A protein surface that mixes charged and oily side chains poses a chemical problem: a binder must cover the oily parts without stranding a charge or pressing like charges together. Here that surface belongs to a clan AA aspartic protease from Thermoprotei, possibly just one domain of it, and the binder is a nanobody.

Target sequence: MPVRLRIAIRSRLSGKELLVKALVNTGFTSDTPDIAVPVPLAEALGLWPIPREAISVSMETGGGVVEGYVVPQALVVRVVAEDRVSREVVANALINPHIGEVLISDYLAEELGIQILYPRRGIWRFADEQRERRSA

Starting nanobody: EVQLQESGGGLVQAGGSLRLSCAASGRTFSLFSMGWFRQAPGKEREFVAEILLAVGITYYADSVKGRFTISRDNAKNTVYLQMNSLKPEDTAVYYCAAESTTGEDFDYWGQGTQVTVSS

Co-folded model of the target and the binder:
Amino acid sequence: MPVRLRIAIRSRLSGKELLVKALVNTGFTSDTPDIAVPVPLAEALGLWPIPREAISVSMETGGGVVEGYVVPQALVVRVVAEDRVSREVVANALINPHIGEVLISDYLAEELGIQILYPRRGIWRFADEQRERRSA
Amino acid sequence: EVQLQESGGGLVQAGGSLRLSCAASGRTFSLFSMGWFRQAPGKEREFVAEILLAVGITYYADSVKGRFTISRDNAKNTVYLQMNSLKPEDTAVYYCAAESTTGEDFDYWGQGTQVTVSS
């Protein structure tokens, strides 16, 4: 089972905040803290229909290139565990009409201070702790 | 306190369809998600499907993707599992489960409903 994290996402544009489970996807690499969101979540966060700040982009997938949108620095993300929360990280929202779940980039995962220990077993931890945690 | 009540189980022929329902009652405002697990005789309980109640995002086990659909009616505090193209391997007791906004695991469970798929 892959690692999924419970995260809180707050929109800097609308002020709306929601809890979701997000997949840590090592194939989603970037030089910036990026989070890919499906359209239903973008709508709930007030980012759909797309805002004026959005930039059209082409996104590569395993099945080819698809159209999506980036809203720069639109979301504040934190990991929410039973006994603590992570630091907050401002992330770019990648609105992708062709995904069904939230994906966080390897860059964003590192900025949130998490380490994937056993990807197949779904085991991770906060980088500042010894305690191992299971995928959400 | 949250109570979960499943319904809709039964006997169905392979290739057929069945819809399970799970009604939540009690302090339902604190729930983050609801979902379905199943357990066949002699096997460990396995995840089937989950829906996040606020946003409607869904998650499925690989073995049921494309055949099962989880949905919700927040006004009735009820989730549904539409099971299509059923196979004998889907035979199990199906449990409704719920996770609170403050929990890390599914804390609430129903008593289960039997689904039997005959060849």
């Amino acid at each position: 089972m892959p690692v999924r994290l419970r995260i809180a996402i707050r929109s800097r544009l609308s002020g709306k905040e929601l809890l979701v489970k997000a997949l840590v996807n090592t194939g989603f690499t970037s030089d910036t803290p990026d989070i890919a969101v499906p359209v239903p979540l973008a709508e709930a966060l007030g980012l759909w229909p797309i805002p004026r700040e959005a930039i059209s982009v082409s996104m590569e997938t395993g099945g080819g290139v698809v159209e999506g949108y980036v809203v720069p620095q639109a979301l504040v993300v934190r990991v929410v565990a039973e006994d603590r929360v992570s630091r907050e990280v401002v992330a770019n929202a990648l609105i992708n009409p062709h995904i069904g779940e939230v994906l966080i980039s390897d860059y964003l995962a590192e900025e949130l201070g998490i380490q994937i220990l056993y990807p197949r077993r779904g085991i991770w931890r906060f980088a500042d702790e010894q305690r191992e945690r299971r995928s959400a | 306190e949250v109570q979960l009540q499943e319904s809709g189980g039964g006997l169905v022929q392979a290739g057929g369809s069945l819809r399970l329902s799970c009604a939540a009652s009690g302090r339902t405002f604190s729930l983050f998600s609801m979902g379905w697990f199943r357990q066949a005789p002699g096997k460990e309980r396995e995840f089937v499907a989950e829906i996040l109640l606020a946003v409607g995002i869904t998650y499925y086990a690989d073995s049921v993707k494309g055949r099962f659909t989880i949905s919700r009616d927040n006004a009735k505090n009820t989730v549904y599992l539409q099971m299509n193209s059923l196979k004998p391997e889907d035979t199990a007791v199906y449990y409704c489960a719920a996770e609170s906004t403050t929990g890390e695991d599914f804390d609430y469970w129903g008593q289960g409903t039997q689904v039997t798929v005959s060849s």

However plausible they seem, all the structures and binding effects here are computed, not measured. Residues are numbered sequentially along each chain, not by an antibody scheme. Each mutant alters the running best, initially the starting nanobody, and is compared with it.

## Mutant 1: F32D

The binder's Phe32, in CDR1, has no assignable contacts, because the starting nanobody cannot be placed reliably on the target. True or false: F32D would boost predicted affinity.

Prediction: False; affinity goes down. The mutant's placement is also uncertain, so contacts cannot explain the drop. Phe32 stays.

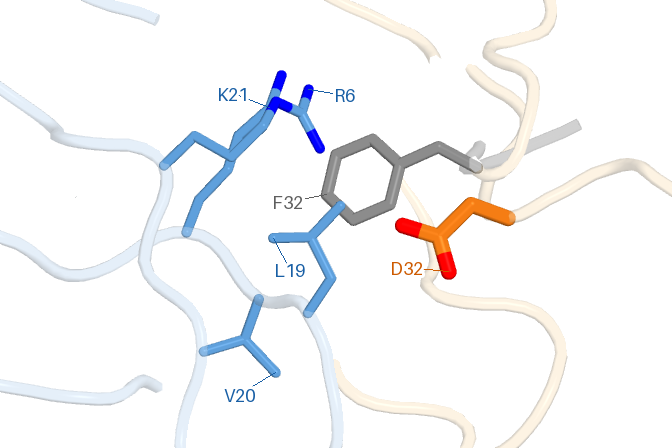
F32D near target Arg6, Leu19, Val20 and Lys21, with the old side chain gray, the new one orange and target residues blue. Throughout, dashed lines are the polar contacts of just the one model drawn; the text counts only contacts that most of the models share.

## Mutant 2: V55F

The partners of the binder's Val55, in CDR2, are likewise unknown. Rank V55F against the running best: which should bind more strongly?

Prediction: The running best does. The larger aromatic side chain brings no dependable pose, leaving the cause open.

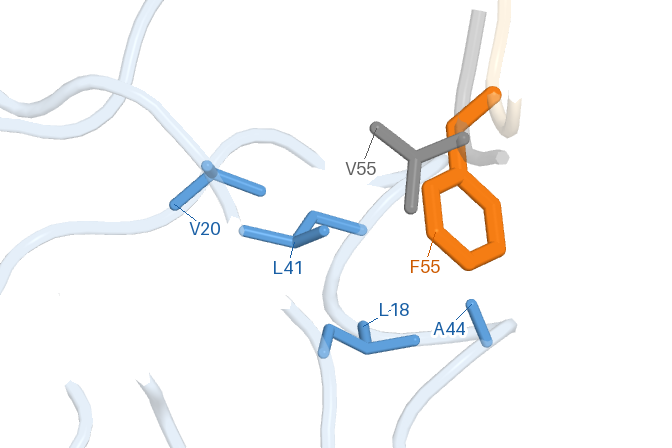
V55F near target Leu18, Val20, Leu41 and Ala44.

## Mutant 3: E104M

The binder's Glu104, in CDR3, also has no established contacts. Would you expect E104M to help engage the target?

Prediction: Yes, it should help, and the mutation is kept. A credible pose emerges, with Met104 against the target's Arg6, Val80, Ala81 and Glu82. Methionine probably suits the nonpolar valine and alanine while removing a negative charge near Glu82.

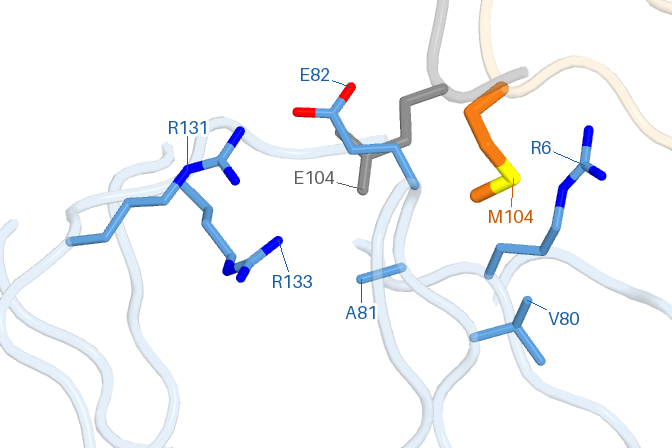
E104M near target Arg6, Val80, Ala81 and Glu82.

## Mutant 4: I57N

In the running best, now carrying E104M, CDR2's Ile57 rests against the target's Pro38 and Glu101. Gain, loss or no change from I57N?

Prediction: A large loss. The pose becomes uncertain. Polar asparagine is probably a poor substitute for isoleucine against a proline ring and the carbon stem of a glutamate.

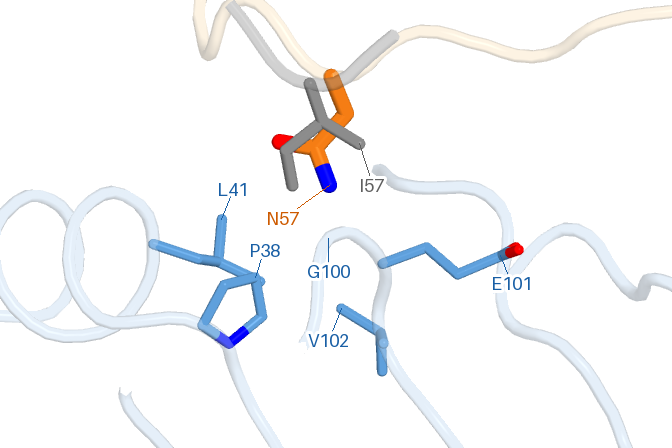
I57N near target Pro38, Gly100, Glu101 and Val102.

## Mutant 5: E99R

The binder's Glu99, in CDR3, forms salt bridges with the target's Arg6 and Lys21. True or false: E99R would raise predicted affinity.

Prediction: False; affinity falls sharply. No reliable pose remains. Reversing the charge presumably turns two attractions into repulsions.

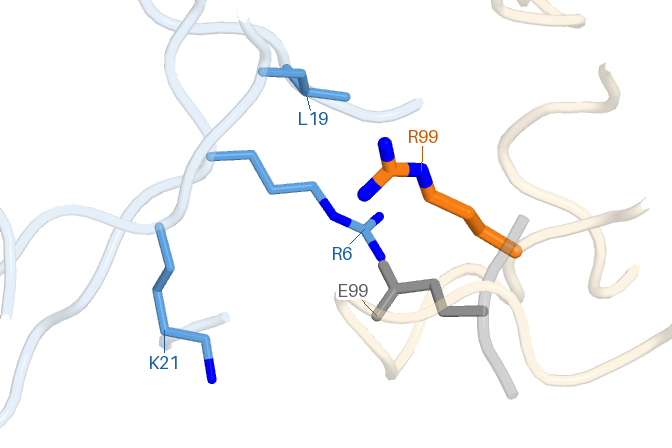
E99R near target Arg6, Leu19 and Lys21.

## Mutant 6: M104D

The binder's Met104 touches the target's Arg6, Val80, Ala81 and Glu82. Which should bind more strongly, M104D or the running best?

Prediction: The running best is stronger. Asp104 retains only the contact with Glu82, setting two negative charges close together. Both acids tried here trail methionine, which suggests that this patch prefers an uncharged, oily partner.

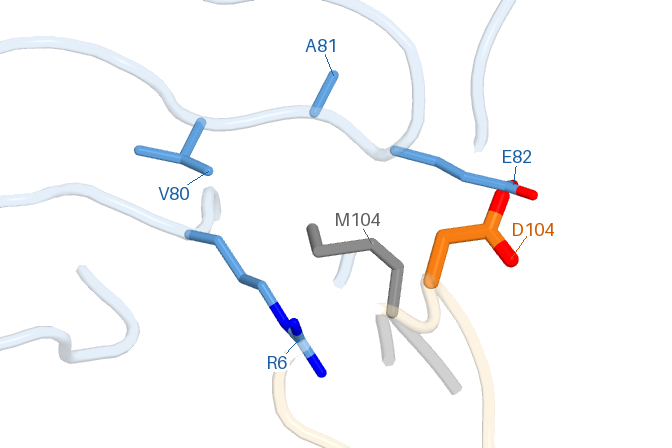
M104D near target Arg6, Val80, Ala81 and Glu82.

## Mutant 7: E99D

The binder's Glu99 pairs with the target's Arg6 and Lys21, and aspartate offers the same charge on a shorter arm. Would you expect E99D to help?

Prediction: No, it should hinder engagement. The mutant has no trustworthy placement. Reach apparently matters as well as charge, since an acid one carbon shorter may not span both partners.

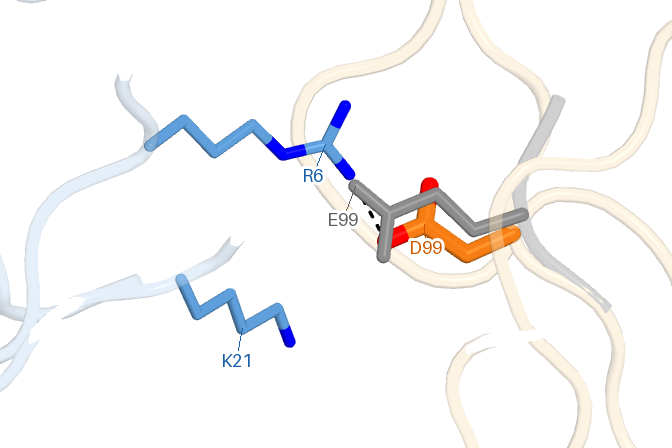
E99D near target Arg6 and Lys21.

## Mutant 8: Y59S

The binder's Tyr59, in CDR2, lies against the target's Arg4, Lys21 and Glu101 and hydrogen-bonds to the Lys21 backbone. Gain, loss or no change from Y59S?

Prediction: Loss. The pose is again in doubt. Serine keeps a hydroxyl but is probably too small to meet those long side chains.

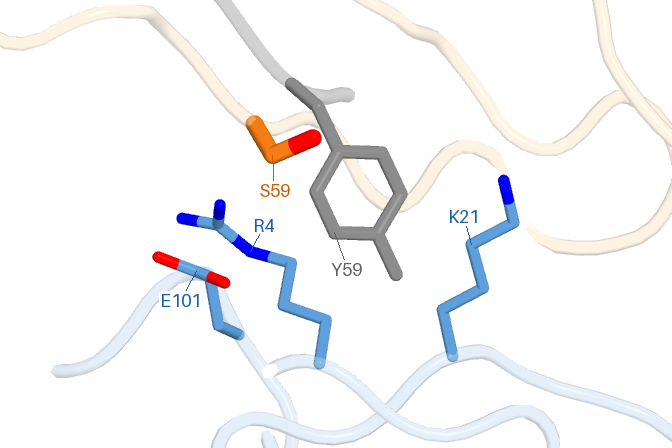
Y59S near target Arg4, Lys21 and Glu101.

## Mutant 9: Y59H

The binder still has Tyr59, with its three target neighbors and its hydrogen bond. True or false: Y59H would boost predicted affinity.

Prediction: False; affinity stays about level, and tyrosine is retained. His59 touches the target's Arg4, Lys21 and Glu101 but lacks the hydrogen bond. Together with the serine result, this suggests that the ring matters more than that bond.

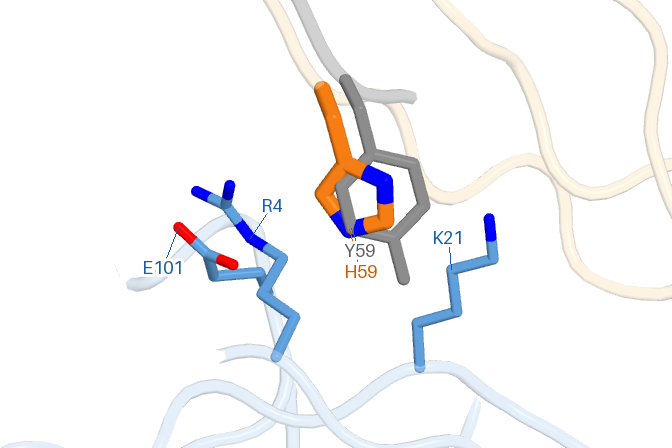
Y59H near target Arg4, Lys21 and Glu101.

## Mutant 10: T101K

The binder's Thr101, in CDR3, hydrogen-bonds through its backbone to the target's Arg6. Rank T101K against the running best: which should bind more strongly?

Prediction: The mutant appears stronger, so T101K joins E104M. Lys101 makes the same backbone bond and nothing new, so the contacts leave the gain unexplained.

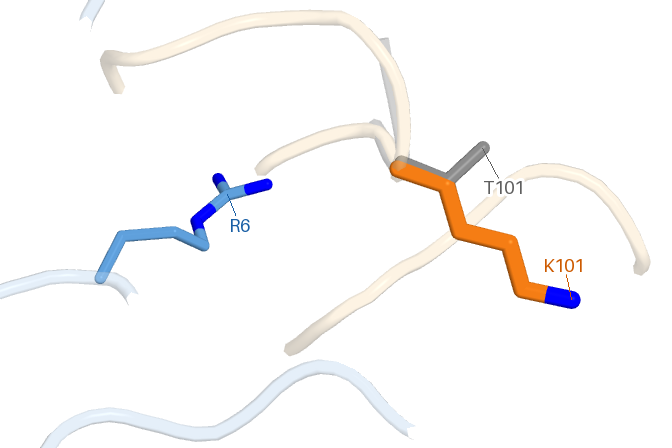
T101K near target Arg6.

## Mutant 11: L52E

The binder's Leu52, in CDR2, sits against the target's Val20. Would you expect L52E to help engage the target?

Prediction: Yes, it should help greatly, and the running best becomes L52E/T101K/E104M. Glu52 still touches Val20, adds contact with the target's Lys21 and hydrogen-bonds to that residue's backbone. Glutamate may suit this spot because its stem covers the valine while its tip accepts a hydrogen bond in positively charged surroundings.

Other contacts adjust too. The binder's Lys101 now meets target Leu19, while its Glu50 loses close packing with Lys21, Ile57 leaves Pro38, and Tyr59 gives up its bond to the Lys21 backbone.

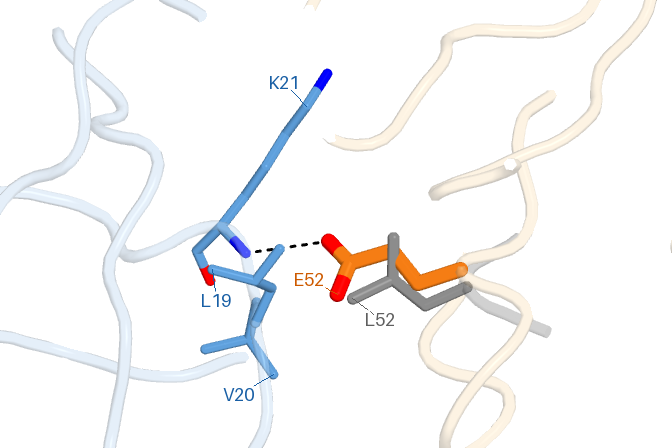
L52E near target Leu19, Val20 and Lys21.

## Mutant 12: E99R

With Glu52 now in the binder, Glu99 still bridges the target's Arg6 and Lys21. Gain, loss or no change from E99R in this setting?

Prediction: A large loss, as before. The mutant cannot be placed with confidence. The improvements elsewhere apparently cannot offset a positive charge facing two others.

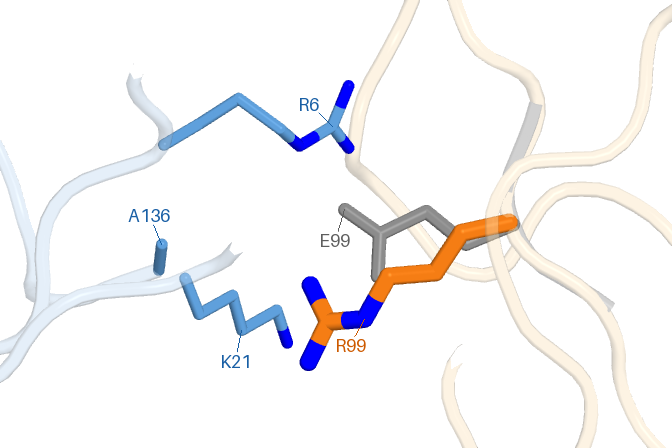
E99R laid onto the earlier design's pose, near target Arg6, Lys21 and Ala136.

## Mutant 13: F32L

The binder's Phe32 now nestles against the target's Arg6, Leu19, Val20 and Lys21. True or false: F32L would improve predicted affinity.

Prediction: False; affinity drops. Leu32 reaches only Arg6 and Leu19. The binder's Glu52 gains a salt bridge to Arg6, but its Lys101 and Gly103 lose their backbone bonds to that arginine, and Lys101 leaves Leu19. Oiliness alone seems insufficient; the broad ring may also help hold CDR3 in position.

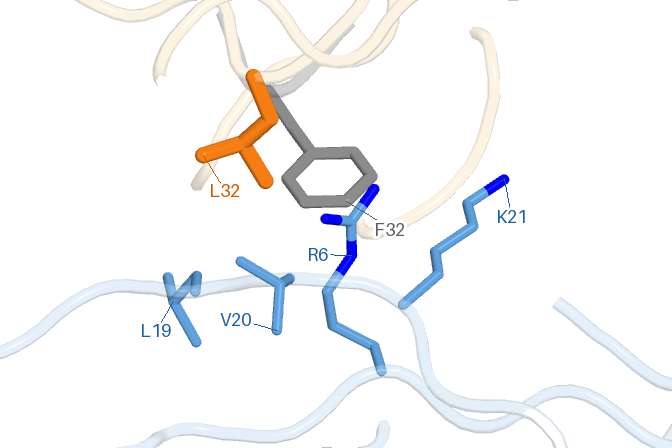
F32L near target Arg6, Leu19, Val20 and Lys21.

## Mutant 14: I57N

The binder's Ile57 now leans only on the target's Glu101. Which should bind more strongly, I57N or the running best?

Prediction: The running best, by a wide margin. Asn57 merely grazes the target's Pro38 and Gly100. Isoleucine's nonpolar bulk seems to matter even without the proline contact.

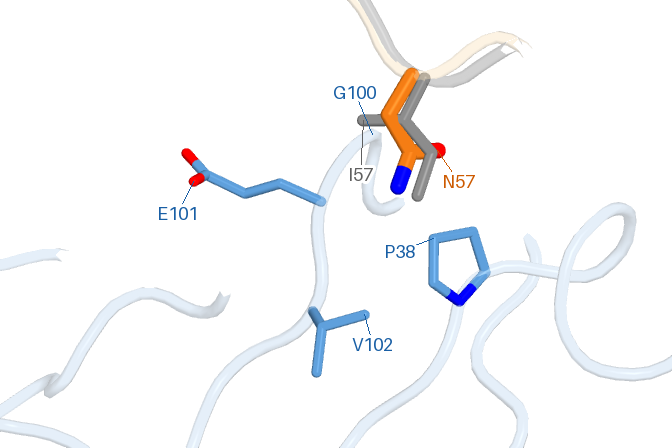
I57N near target Pro38, Gly100, Glu101 and Val102.

## Mutant 15: A54W

The binder's Ala54, in CDR2, just brushes the target's Leu18. Would you expect A54W to help?

Prediction: No, it should hinder engagement severely. Trp54 finds no lasting target contact, and the binder's Val55 moves from target Leu41 to Val20. The bulky ring may displace the loop while offering nothing in return.

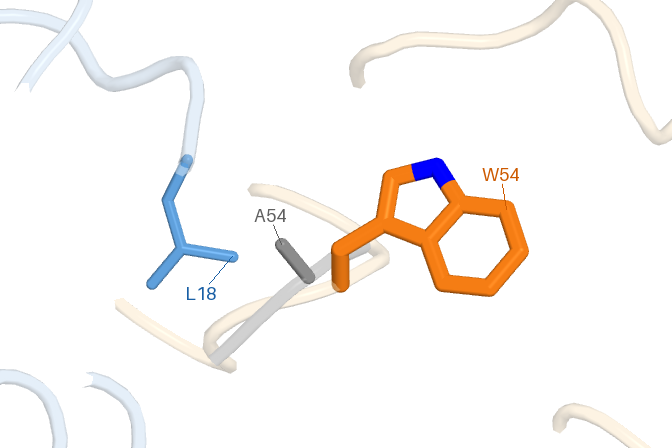
A54W near target Leu18.

## Mutant 16: F32R

The binder's Phe32 covers the target's Arg6, Leu19, Val20 and Lys21. Gain, loss or no change from F32R?

Prediction: Loss. Arg32 puts its positive charge near Arg6, and the pose shifts. The binder's Glu52 loses its hold on Val20 and Lys21, while its Tyr59 touches and hydrogen-bonds to Lys21 and its Tyr60 backbone bonds to target Arg4. These additions apparently cannot make up for the missing ring, the repulsion and the displaced Glu52.

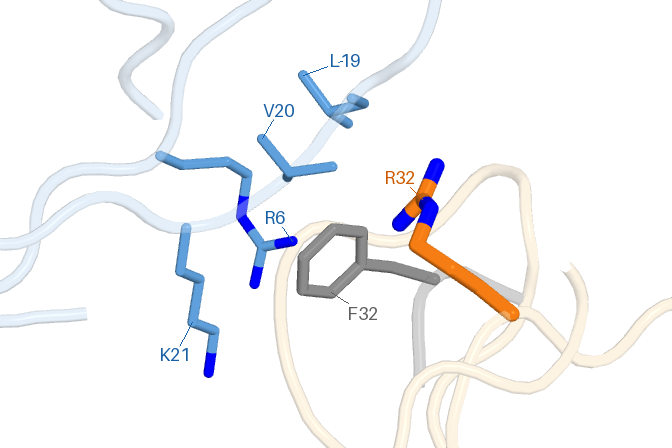
F32R near target Arg6, Leu19, Val20 and Lys21.

## Mutant 17: K101Y

The binder's Lys101 touches the target's Leu19 and bonds through its backbone to Arg6. True or false: K101Y would boost predicted affinity.

Prediction: False; affinity declines. Tyr101 preserves both interactions, so the contacts do not reveal why lysine does better.

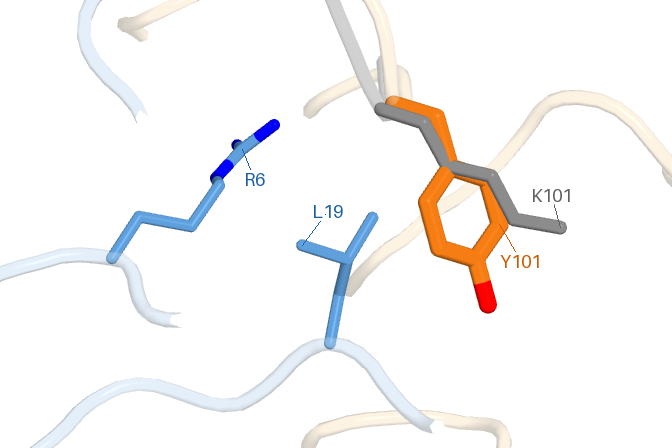
K101Y near target Arg6 and Leu19.

## Mutant 18: F32E

Besides Leu19 and Val20, the target residues touching the binder's Phe32 include the positive Arg6 and Lys21. Rank F32E against the running best: which should bind more strongly?

Prediction: The running best is far stronger. Glu32 makes only glancing contact with Leu19 and forms no salt bridge. The pose shifts, and the binder's Glu52 again lets go of Val20 and Lys21 as its Tyr59 takes up contact and a hydrogen bond with Lys21. Since aspartate, leucine and arginine also trail phenylalanine, this position probably depends on a broad, flat, uncharged side chain.

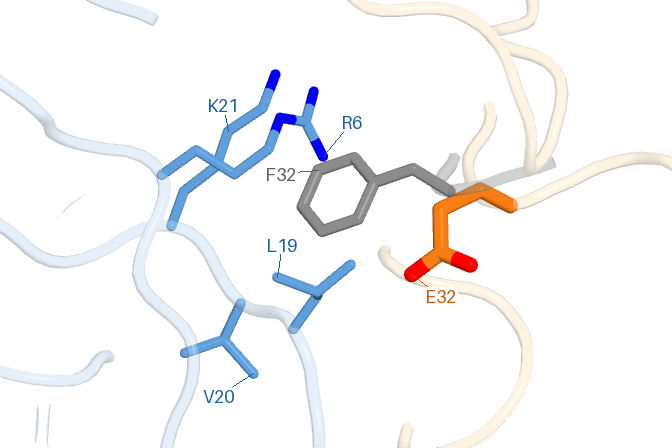
F32E near target Arg6, Leu19, Val20 and Lys21.

## The overall best

The best design is L52E/T101K/E104M. It is predicted to bind far better than the starting nanobody, and its modelled interface is well defined.

Final nanobody: EVQLQESGGGLVQAGGSLRLSCAASGRTFSLFSMGWFRQAPGKEREFVAEIELAVGITYYADSVKGRFTISRDNAKNTVYLQMNSLKPEDTAVYYCAAESKTGMDFDYWGQGTQVTVSS

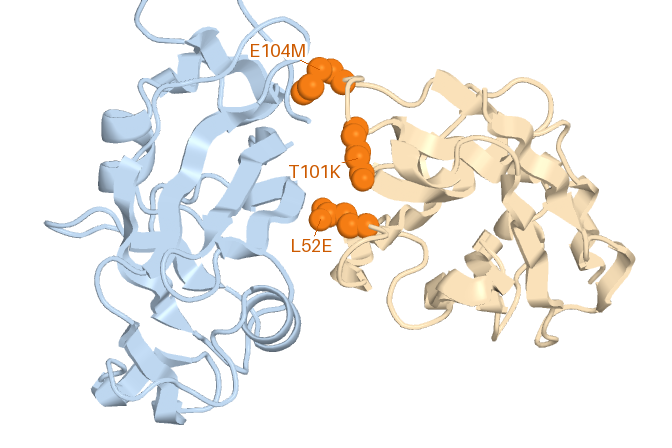
The whole final complex, with the target pale blue, the binder pale orange and side chains that differ from the start as orange spheres.

## What this target wants

The predictions favor a binder organized around the target's Arg6 and its Leu19 to Lys21 strand. On the binder, that means phenylalanine at 32 to cover all four residues, glutamate at 99 to bridge Arg6 and Lys21, and glutamate at 52 to meet Val20 and the Lys21 backbone. The binder's Glu50 adds a salt bridge to Lys21, and the backbones of its residues 100, 101 and 103 bond to Arg6. Lysine is preferred at 101, for reasons that remain unclear.

Around this core, the predictions favor methionine at binder position 104 beside target Ala81 and Glu82, isoleucine at 57 against Glu101, and a tyrosine or histidine ring at 59 against Arg4 and Glu101. They argue against charge or a smaller side chain at 32, a reversed or shortened charge at 99, an acid at 104, asparagine at 57, serine at 59, and the bulky aromatics tried at 54, 55 and 101.